# Side-chain recognition between a nanobody and a bacterial core-binding domain

The target is a bacterial core-binding (CB) domain-containing protein, and the sequence used here may represent a single domain of it.

Target sequence: MKRFESFLAPLMEEFLTYRESQGYVLKNYKAKLQRFDDYLVENGKDSGLLDSAFFLEMRTNLKMEPVSVNITLSAVRNFFQFLVRRGYYQSNPFEMFHQ

The binder is a nanobody (VHH) of 119 residues.

Starting sequence: QVQLQESGGGLVQAGGSLRLSCAASGSISNIILMGWYRQAPGKLRELVAAITRLGYTNYADSVKGRFTISRDNAKNTVYLQMNSLKAEDTAVYYCNAYRIEALDFDSYWGQGTQVTVSS

Co-folded model of the target and the binder:
């Protein structure tokens, strides 16, 4: 399985370690985060804003079926919620998406 | 702003050890992630090890079991203990830090320190 390579990789690994400690099976969830990680690397995103506008653009640029895009975005939303809960990040950029 | 100062690089024989240090100064309160990247000639810069503000560590597979990252919060310094060094570890090692302001991930880099492993 491909390894996370983006600048968020250490935080993504921390998140997956947390989910495993809570009894979740990681396989499919890691694969969905991998698509986000690949997008960051392919677009040279290594810093800067990760706000709702960024994720709206990512949604339009992901080259996969709409259902797969939505599943990927859901996994990324949960990752950012973890970052907020841990105090790494101030607010979840997906708050604007949910309703 | 954040400034990063690396030290501890040099020339070492295969099987030897080195300890890199990176001291952070400036607007350091919101640093959430620090780590070490390396770049060998003709290769892309790659993550070596990282440590989060809460102490979670992450390592490249190629260095697991040989390298240890640690943090001294009182000194705002991270360390990379490199043991059992191999020729393929030869690279410029860069300290990196991420600071968050609002939704913005600010990235900071040191100037790099050369590590050369001779056989």

The site on the target combines helices and loops. A helical face bearing Pro10, Leu11, Glu13, Glu14 and Thr17 meets the nanobody's CDR1 and CDR2 loops, which also reach target Arg86 and Tyr88. CDR3 lies against target Phe7, Leu8, the loop from Asp46 to Leu50 and the segment around Tyr89. Residues are numbered sequentially along each chain, without an antibody numbering scheme.

All structures and binding outcomes described here are computed predictions, not measurements. Each mutant is made from the best design so far, called the working design, and is compared with it.

## 1. L54I

The CDR2 substitution L54I lowers predicted affinity. Binder Leu54 rests against target Arg86 and Tyr88, whereas isoleucine touches Arg86 and Glu14 and loses Tyr88. The two side chains are equal in size, so the likely cause is shape: branching closer to the backbone seems to draw the residue away from the aromatic ring. Leucine stays.

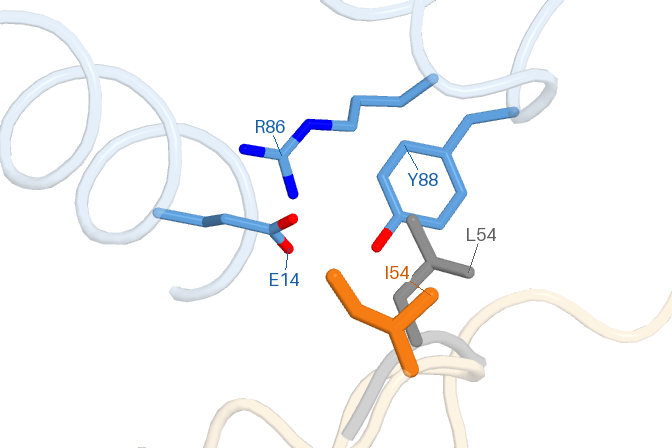
Close-up of L54I, with the old side chain in gray, the new one in orange and target Glu14, Arg86 and Tyr88 in blue. Dashes in these pictures mark polar contacts in a single prediction; the text goes by what most predictions agree on, which may be fewer bonds.

## 2. D104E

With D104E in CDR3, the mutant outperforms the starting design in silico. Aspartate and glutamate both lie against target Gly48 and Leu49. The extra methylene preserves the charge and may let the side chain settle more comfortably along this loop, but the unchanged contacts do not explain the gain. D104E enters the working design.

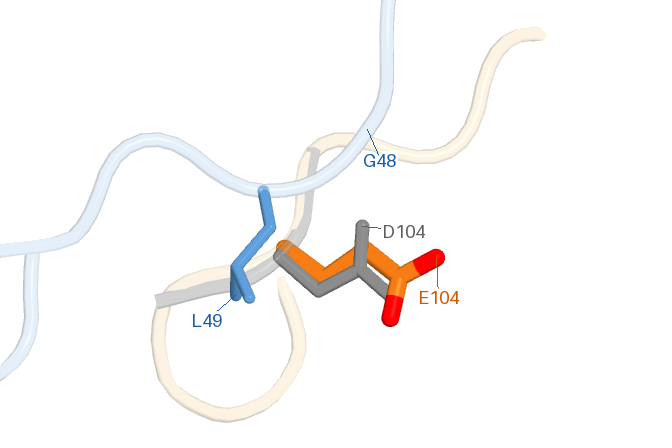
The D104E substitution beside target Gly48 and Leu49.

## 3. Y56A

Y56A is predicted to impair binding. The ring of binder Tyr56, in CDR2, spans target Glu14 and Thr17, about one helical turn apart. Alanine reaches only Glu14, which suggests that a methyl group covers too little of the helix. The substitution is not kept.

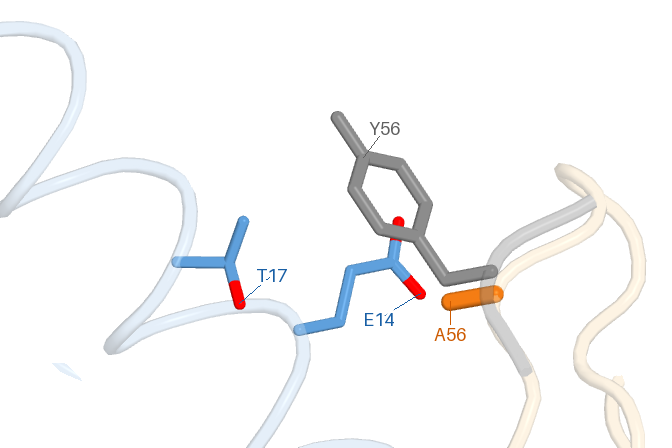
Y56A shown with target Glu14 and Thr17.

## 4. L54N

L54N leaves predicted affinity about the same. Asparagine gives up leucine's contact with target Arg86 but stays against target Tyr88, hydrogen bonding to it through the side chain where leucine uses its backbone. Neighboring binder Arg53 loses its own contact with that tyrosine. Taken with L54I, this suggests that touching Tyr88 matters more at position 54 than being hydrophobic. The working design retains leucine.

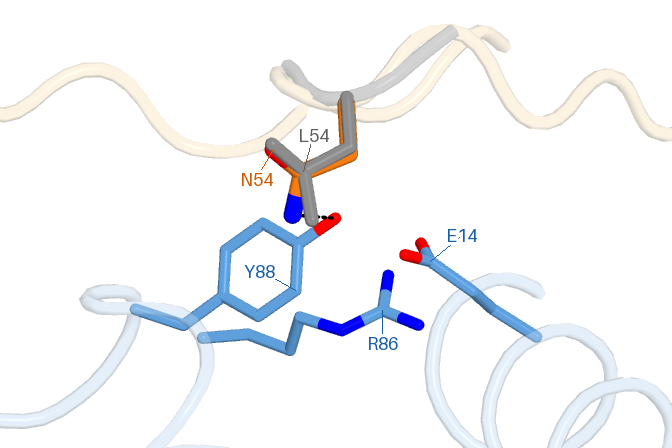
L54N among target Glu14, Arg86 and Tyr88.

## 5. T52S+Y98K

Predicted affinity is far lower for the double mutant T52S+Y98K. Binder Thr52, in CDR2, nestles among target Pro10, Leu11 and Glu14 and hydrogen bonds to Glu14 and Tyr88. Serine, lacking the methyl group, only grazes this pocket and forms neither bond. In CDR3, Lys98 preserves tyrosine's contact with target Phe7 and its bond to the Asp46 backbone, but loses Ser47.

The disturbance spreads. Binder Arg53 loses its bond to the target Gly87 backbone and binder Leu54 leaves target Arg86 and Tyr88, while binder Leu33 and Asn58 gain contacts. A loosened CDR2 is a plausible cause, although the effects of the two substitutions cannot be separated. Neither is carried forward.

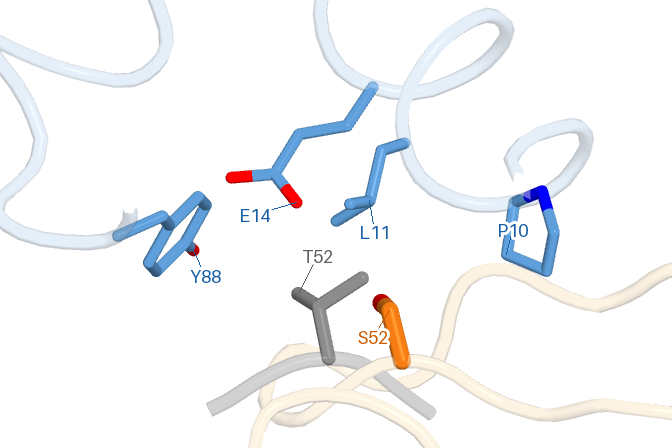
T52S with target Pro10, Leu11, Glu14 and Tyr88.

## 6. T52H

The T52H mutant underperforms the working design in silico by a wide margin and is discarded. No reliable bound arrangement emerges, so histidine's contacts cannot be described. An imidazole ring is probably too bulky for the space that threonine fills between the target helix and Tyr88.

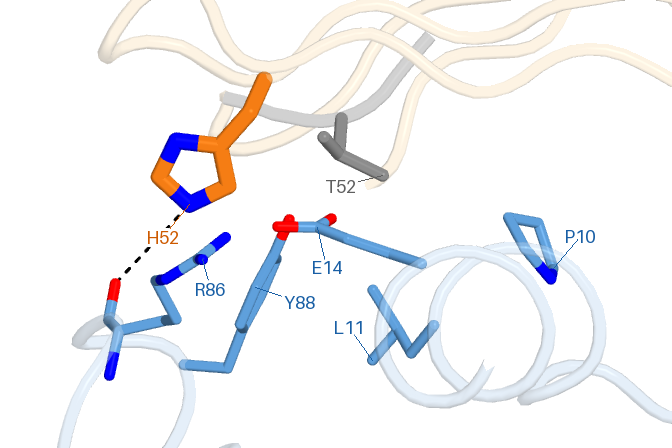
T52H in the vicinity of target Pro10, Leu11, Glu14, Arg86 and Tyr88.

## 7. T52N

T52N is predicted to impair binding severely. Again the nanobody cannot be placed on the target with confidence. Asparagine can donate and accept hydrogen bonds, but its planar amide extends farther than threonine's hydroxyl and it has no methyl group. Polarity alone appears insufficient to bridge target Glu14 and Tyr88, and binder Thr52 remains.

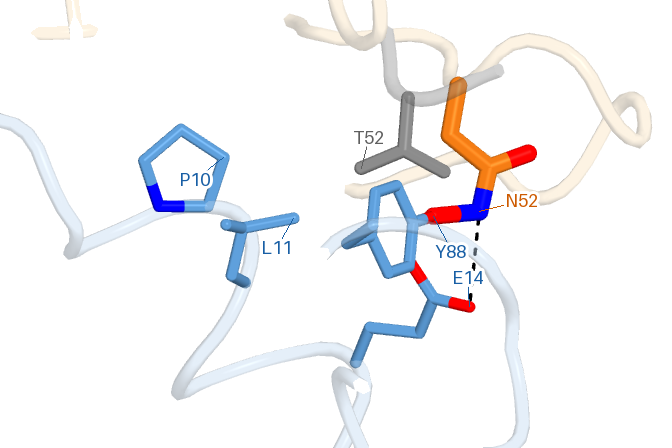
T52N alongside target Pro10, Leu11, Glu14 and Tyr88.

## 8. Y56F

Y56F raises predicted affinity. Phenylalanine maintains tyrosine's contacts with target Glu14 and Thr17 and also reaches Glu13. The tyrosine hydroxyl bonds to Thr17 in the starting complex but not in the working design, so removing it may cost little. Together with Y56A, the result points to the ring as the useful part, probably because it covers the nonpolar portions of these polar side chains. Y56F joins D104E in the working design.

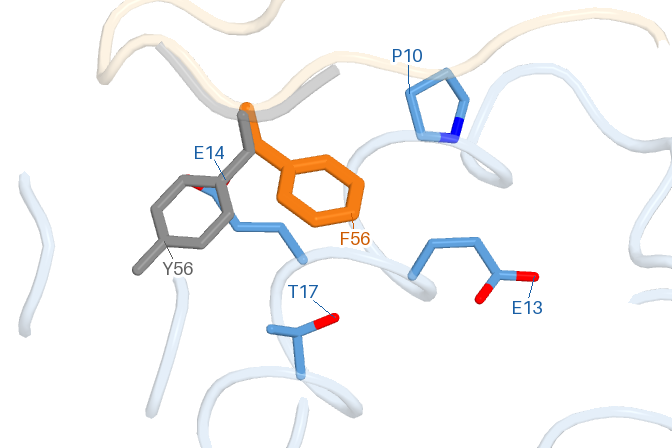
Y56F next to target Pro10, Glu13, Glu14 and Thr17.

## 9. L33R

The CDR1 substitution L33R gives a much lower predicted affinity. Like leucine, arginine touches target Pro10, and it adds a hydrogen bond to the Phe7 backbone. Elsewhere, close contact is lost between binder Thr52 and target Glu14, and between binder Glu104 and target Leu49. The new bond probably cannot repay the cost of fitting a long, charged side chain against a nonpolar patch. Leucine is retained.

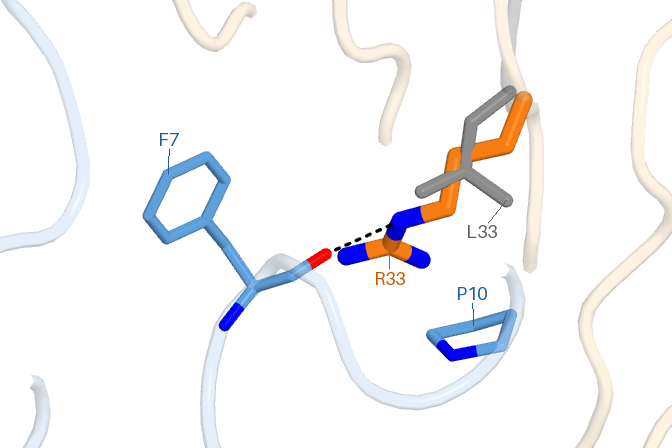
L33R with target Phe7 and Pro10.

## 10. Y98L

In silico, Y98L greatly underperforms the working design and is set aside. Leucine still meets target Phe7, but it cannot reproduce the hydrogen bond from binder Tyr98 to the target Asp46 backbone. Farther away, binder Thr52 disengages from target Glu14 and the backbone of binder Tyr59 loses its bond to target Arg3, although binder Leu33 and Asn58 pick up contacts on the helix. Tyrosine's reach and polar tip may help set the orientation of the whole nanobody.

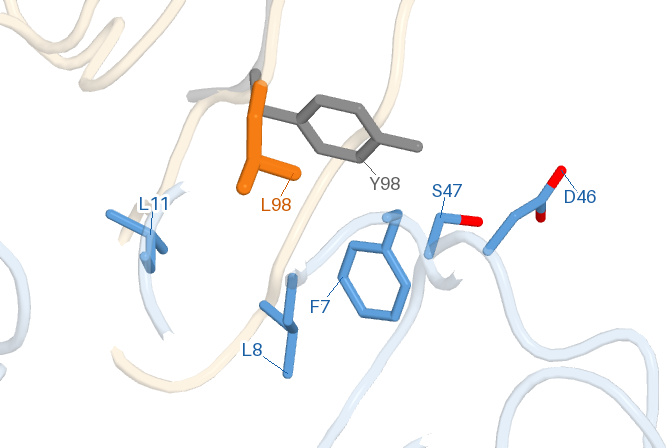
Y98L near target Phe7, Leu8, Leu11, Asp46 and Ser47.

## 11. I32F

Predicted affinity falls sharply with I32F. Binder Ile32, in CDR1, leans on target Tyr88, and phenylalanine holds that contact while extending to Leu11. At the same time, binder Thr52 no longer fits closely against target Glu14. Because Leu11 and Tyr88 also line the threonine's pocket, the larger ring may be crowding an arrangement that is already snug. The working design is unchanged.

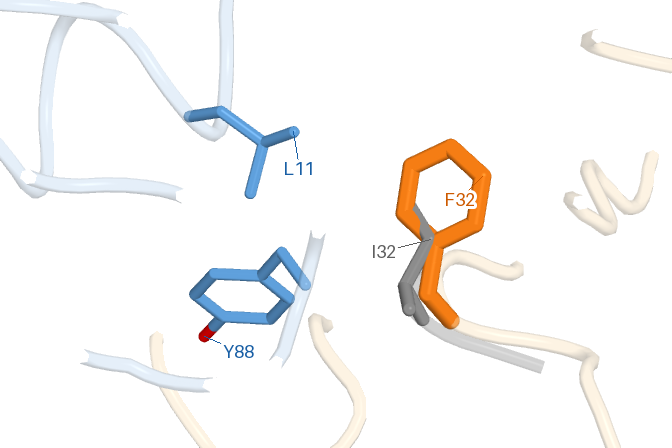
I32F beside target Leu11 and Tyr88.

## 12. F56R+L103I

Combining F56R with L103I is predicted to impair binding greatly, and the pair is not adopted. The mutant yields no dependable complex, so only the original contacts offer clues. Binder Phe56 covers target Glu13, Glu14 and Thr17. Binder Leu103, in CDR3, touches target Asp51 and Tyr89 while its backbone bonds to Leu50 and Tyr89.

Arginine would complement the glutamates in charge but removes the ring, and a β-branched isoleucine could strain the backbone pairing. Either substitution, or both, may be responsible.

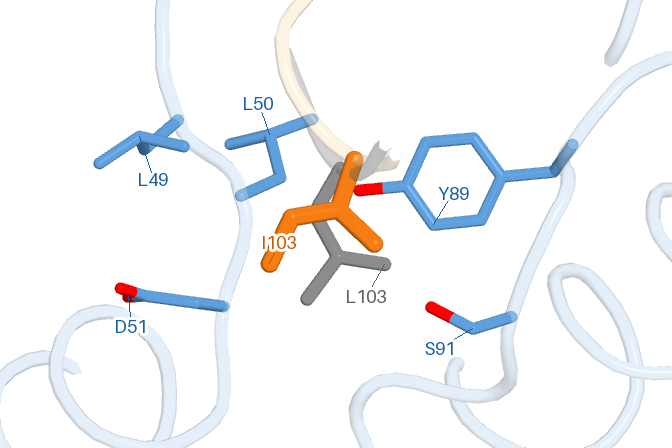
L103I with target Leu49, Leu50, Asp51, Tyr89 and Ser91.

## 13. Y98L+I100Y

The CDR3 mutant Y98L+I100Y has a far lower predicted affinity than the working design. Binder Leu98 again touches target Phe7 without bonding to Asp46, and binder Tyr100 lies against target Tyr89 as isoleucine does. The backbone of binder Leu103 loses its bond to that same tyrosine, and binder Thr52 loses close contact with target Glu14. Y98L alone produces a large predicted loss, so the mutant shows only that I100Y does not rescue it. Both substitutions are dropped.

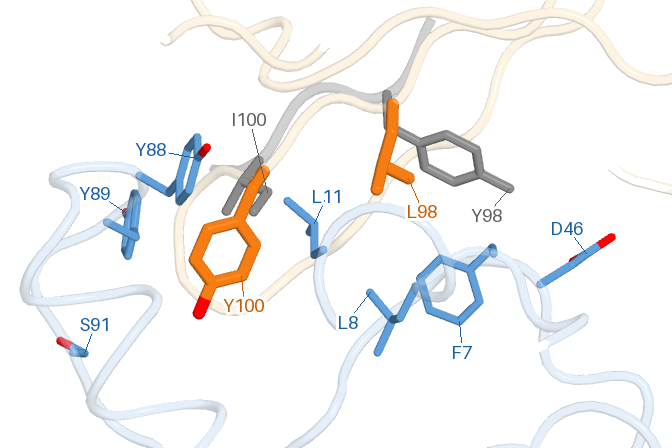
Y98L+I100Y with target Phe7, Leu8, Leu11, Asp46, Tyr88, Tyr89 and Ser91.

## 14. L54F+F105D

L54F+F105D underperforms heavily in silico, with no trustworthy binding geometry, and is not kept. In the working design, binder Phe105 of CDR3 sits in a largely hydrophobic pocket formed by target Phe7, Leu8, Ser47, Leu50 and Tyr89, with its backbone bonded to that of Gly48. Burying a short carboxylate there should be costly. However, the larger ring at binder position 54 could also disturb the fit against target Arg86 and Tyr88, and neither substitution is tested alone.

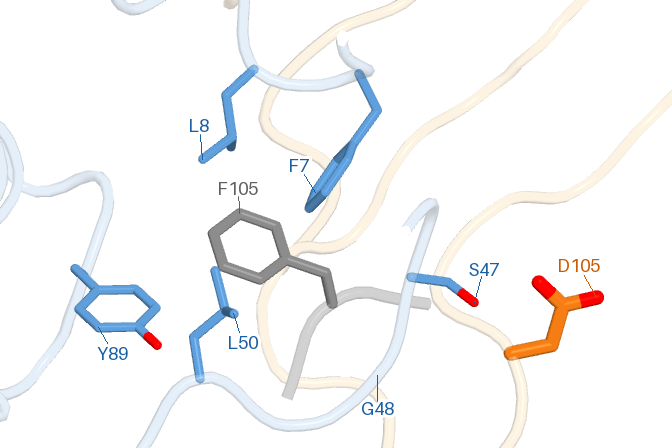
F105D laid onto the pose of the earlier design, with target Phe7, Leu8, Ser47, Gly48, Leu50 and Tyr89.

## 15. I32W+S107R

With I32W+S107R, predicted affinity is much lower. Binder Ser107, in CDR3, only brushes target Ser47, whereas arginine forms a salt bridge with target Asp46. Binder Trp32 behaves like the earlier phenylalanine: it contacts target Leu11 and Tyr88, while binder Thr52 loses its close fit with target Glu14. The parallel suggests that bulk at position 32 is again unfavorable, though the separate effect of S107R is unknown. Neither substitution enters the working design.

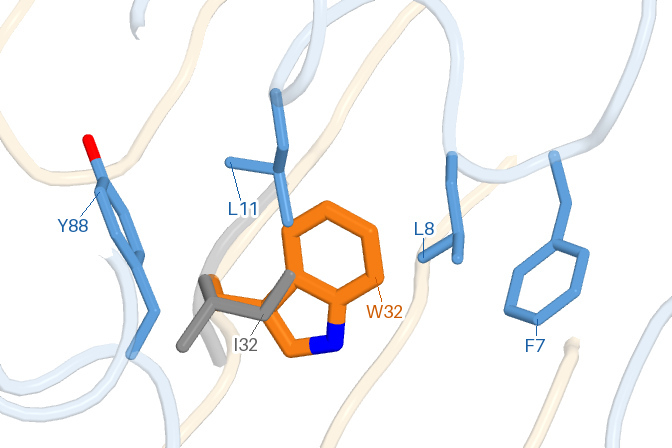
I32W among target Phe7, Leu8, Leu11 and Tyr88.

## 16. T52I

T52I is predicted to impair binding strongly. Isoleucine shares threonine's β-branching and touches the same target residues, Pro10, Leu11, Glu14 and Tyr88, but the hydrogen bonds to Glu14 and Tyr88 disappear. With the other contacts preserved, this is the clearest indication that the hydroxyl matters, perhaps because the target's polar groups are otherwise covered without a partner. Threonine stays.

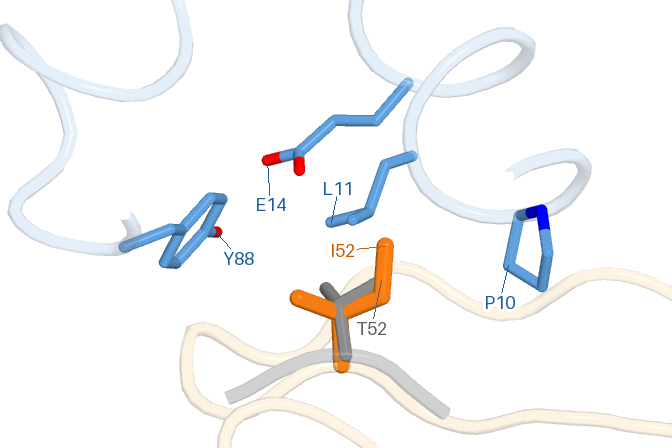
T52I surrounded by target Pro10, Leu11, Glu14 and Tyr88.

## 17. I100S+L103N

The double mutant I100S+L103N outperforms the working design in silico. Binder Ser100 exchanges isoleucine's nonpolar contact with target Tyr89 for hydrogen bonds to the Tyr88 backbone and to Gln90. Binder Asn103 loses target Asp51 but stays against Tyr89 and preserves its backbone bonds to Leu50 and Tyr89. It also bonds to target Gln90 through its backbone and to Ser91 through its side chain.

Nearby, the backbone of binder Ala102 gains a bond to target Gln90, while binder Phe105 loses contact with target Ser47. Compact polar residues appear to let CDR3 form a hydrogen-bond network along this target loop. The gain belongs to the pair, and both substitutions are carried forward.

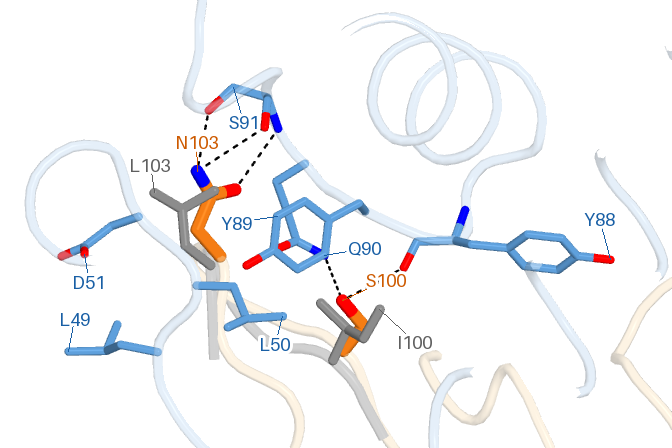
I100S+L103N with target Leu49, Leu50, Asp51 and Tyr88 through Ser91.

## 18. S100F

S100F lowers predicted affinity by a large margin. Phenylalanine lies across target Tyr88, Tyr89 and Gln90 but makes none of serine's hydrogen bonds. Binder Asn103 also loses its bonds to target Gln90 and the Ser91 backbone, and binder Thr52 slips from close contact with target Glu14. The ring probably holds the loops too far apart for the full polar network to form. Serine is retained.

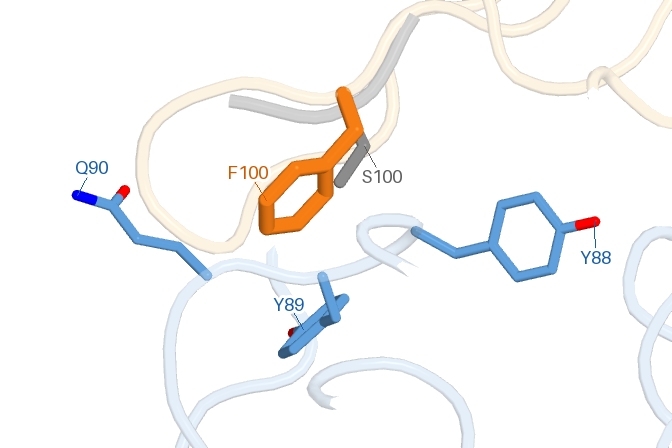
S100F beside target Tyr88, Tyr89 and Gln90.

## The resulting design

The best design overall is mutant 17, which carries Y56F+I100S+L103N+D104E. Its predicted affinity is far higher than that of the starting nanobody, and its interface is modelled with confidence.

Final sequence: QVQLQESGGGLVQAGGSLRLSCAASGSISNIILMGWYRQAPGKLRELVAAITRLGFTNYADSVKGRFTISRDNAKNTVYLQMNSLKAEDTAVYYCNAYRSEANEFDSYWGQGTQVTVSS

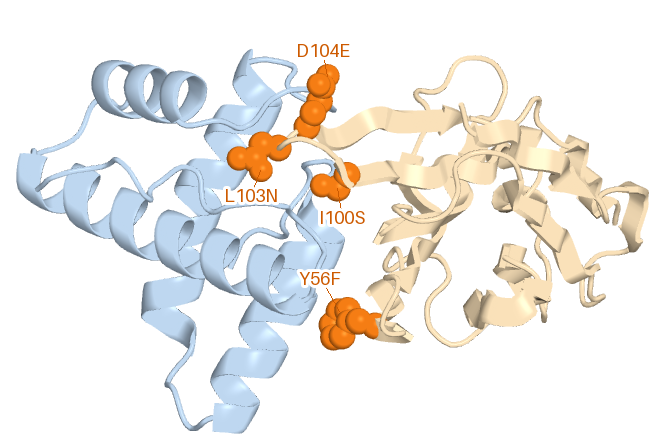
The whole final complex, with the target in pale blue, the binder in pale orange and the side chains that differ from the start as orange spheres.

## What this target wants from a binder

On the helical face, the predictions favor threonine at binder position 52, where a compact branched side chain fills the pocket and its hydroxyl links target Glu14 and Tyr88. They favor an aromatic ring at binder position 56, preferably phenylalanine, and a residue at 54 that stays against target Tyr88, as leucine and asparagine do. In CDR1, the aliphatic Ile32 and Leu33 fare better than the larger replacements tried.

In CDR3, the predictions favor Tyr98, which reaches both target Phe7 and the Asp46 backbone, and glutamate over aspartate at binder position 104. Binder Ser100 and Asn103 together suit the target loop from Tyr88 to Ser91. Binder Phe105 appears to be the hydrophobic anchor, although that inference rests on its contacts and on a double mutant.

The predictions disfavor replacing binder Thr52, placing aromatic bulk at positions 32 or 100, and introducing arginine at 33, isoleucine at 54, alanine at 56 or leucine at 98. Several mutants with much lower predicted affinity gain a local contact while loosening binder Thr52 from target Glu14, so a new contact is best judged by whether the rest of the interface stays in place.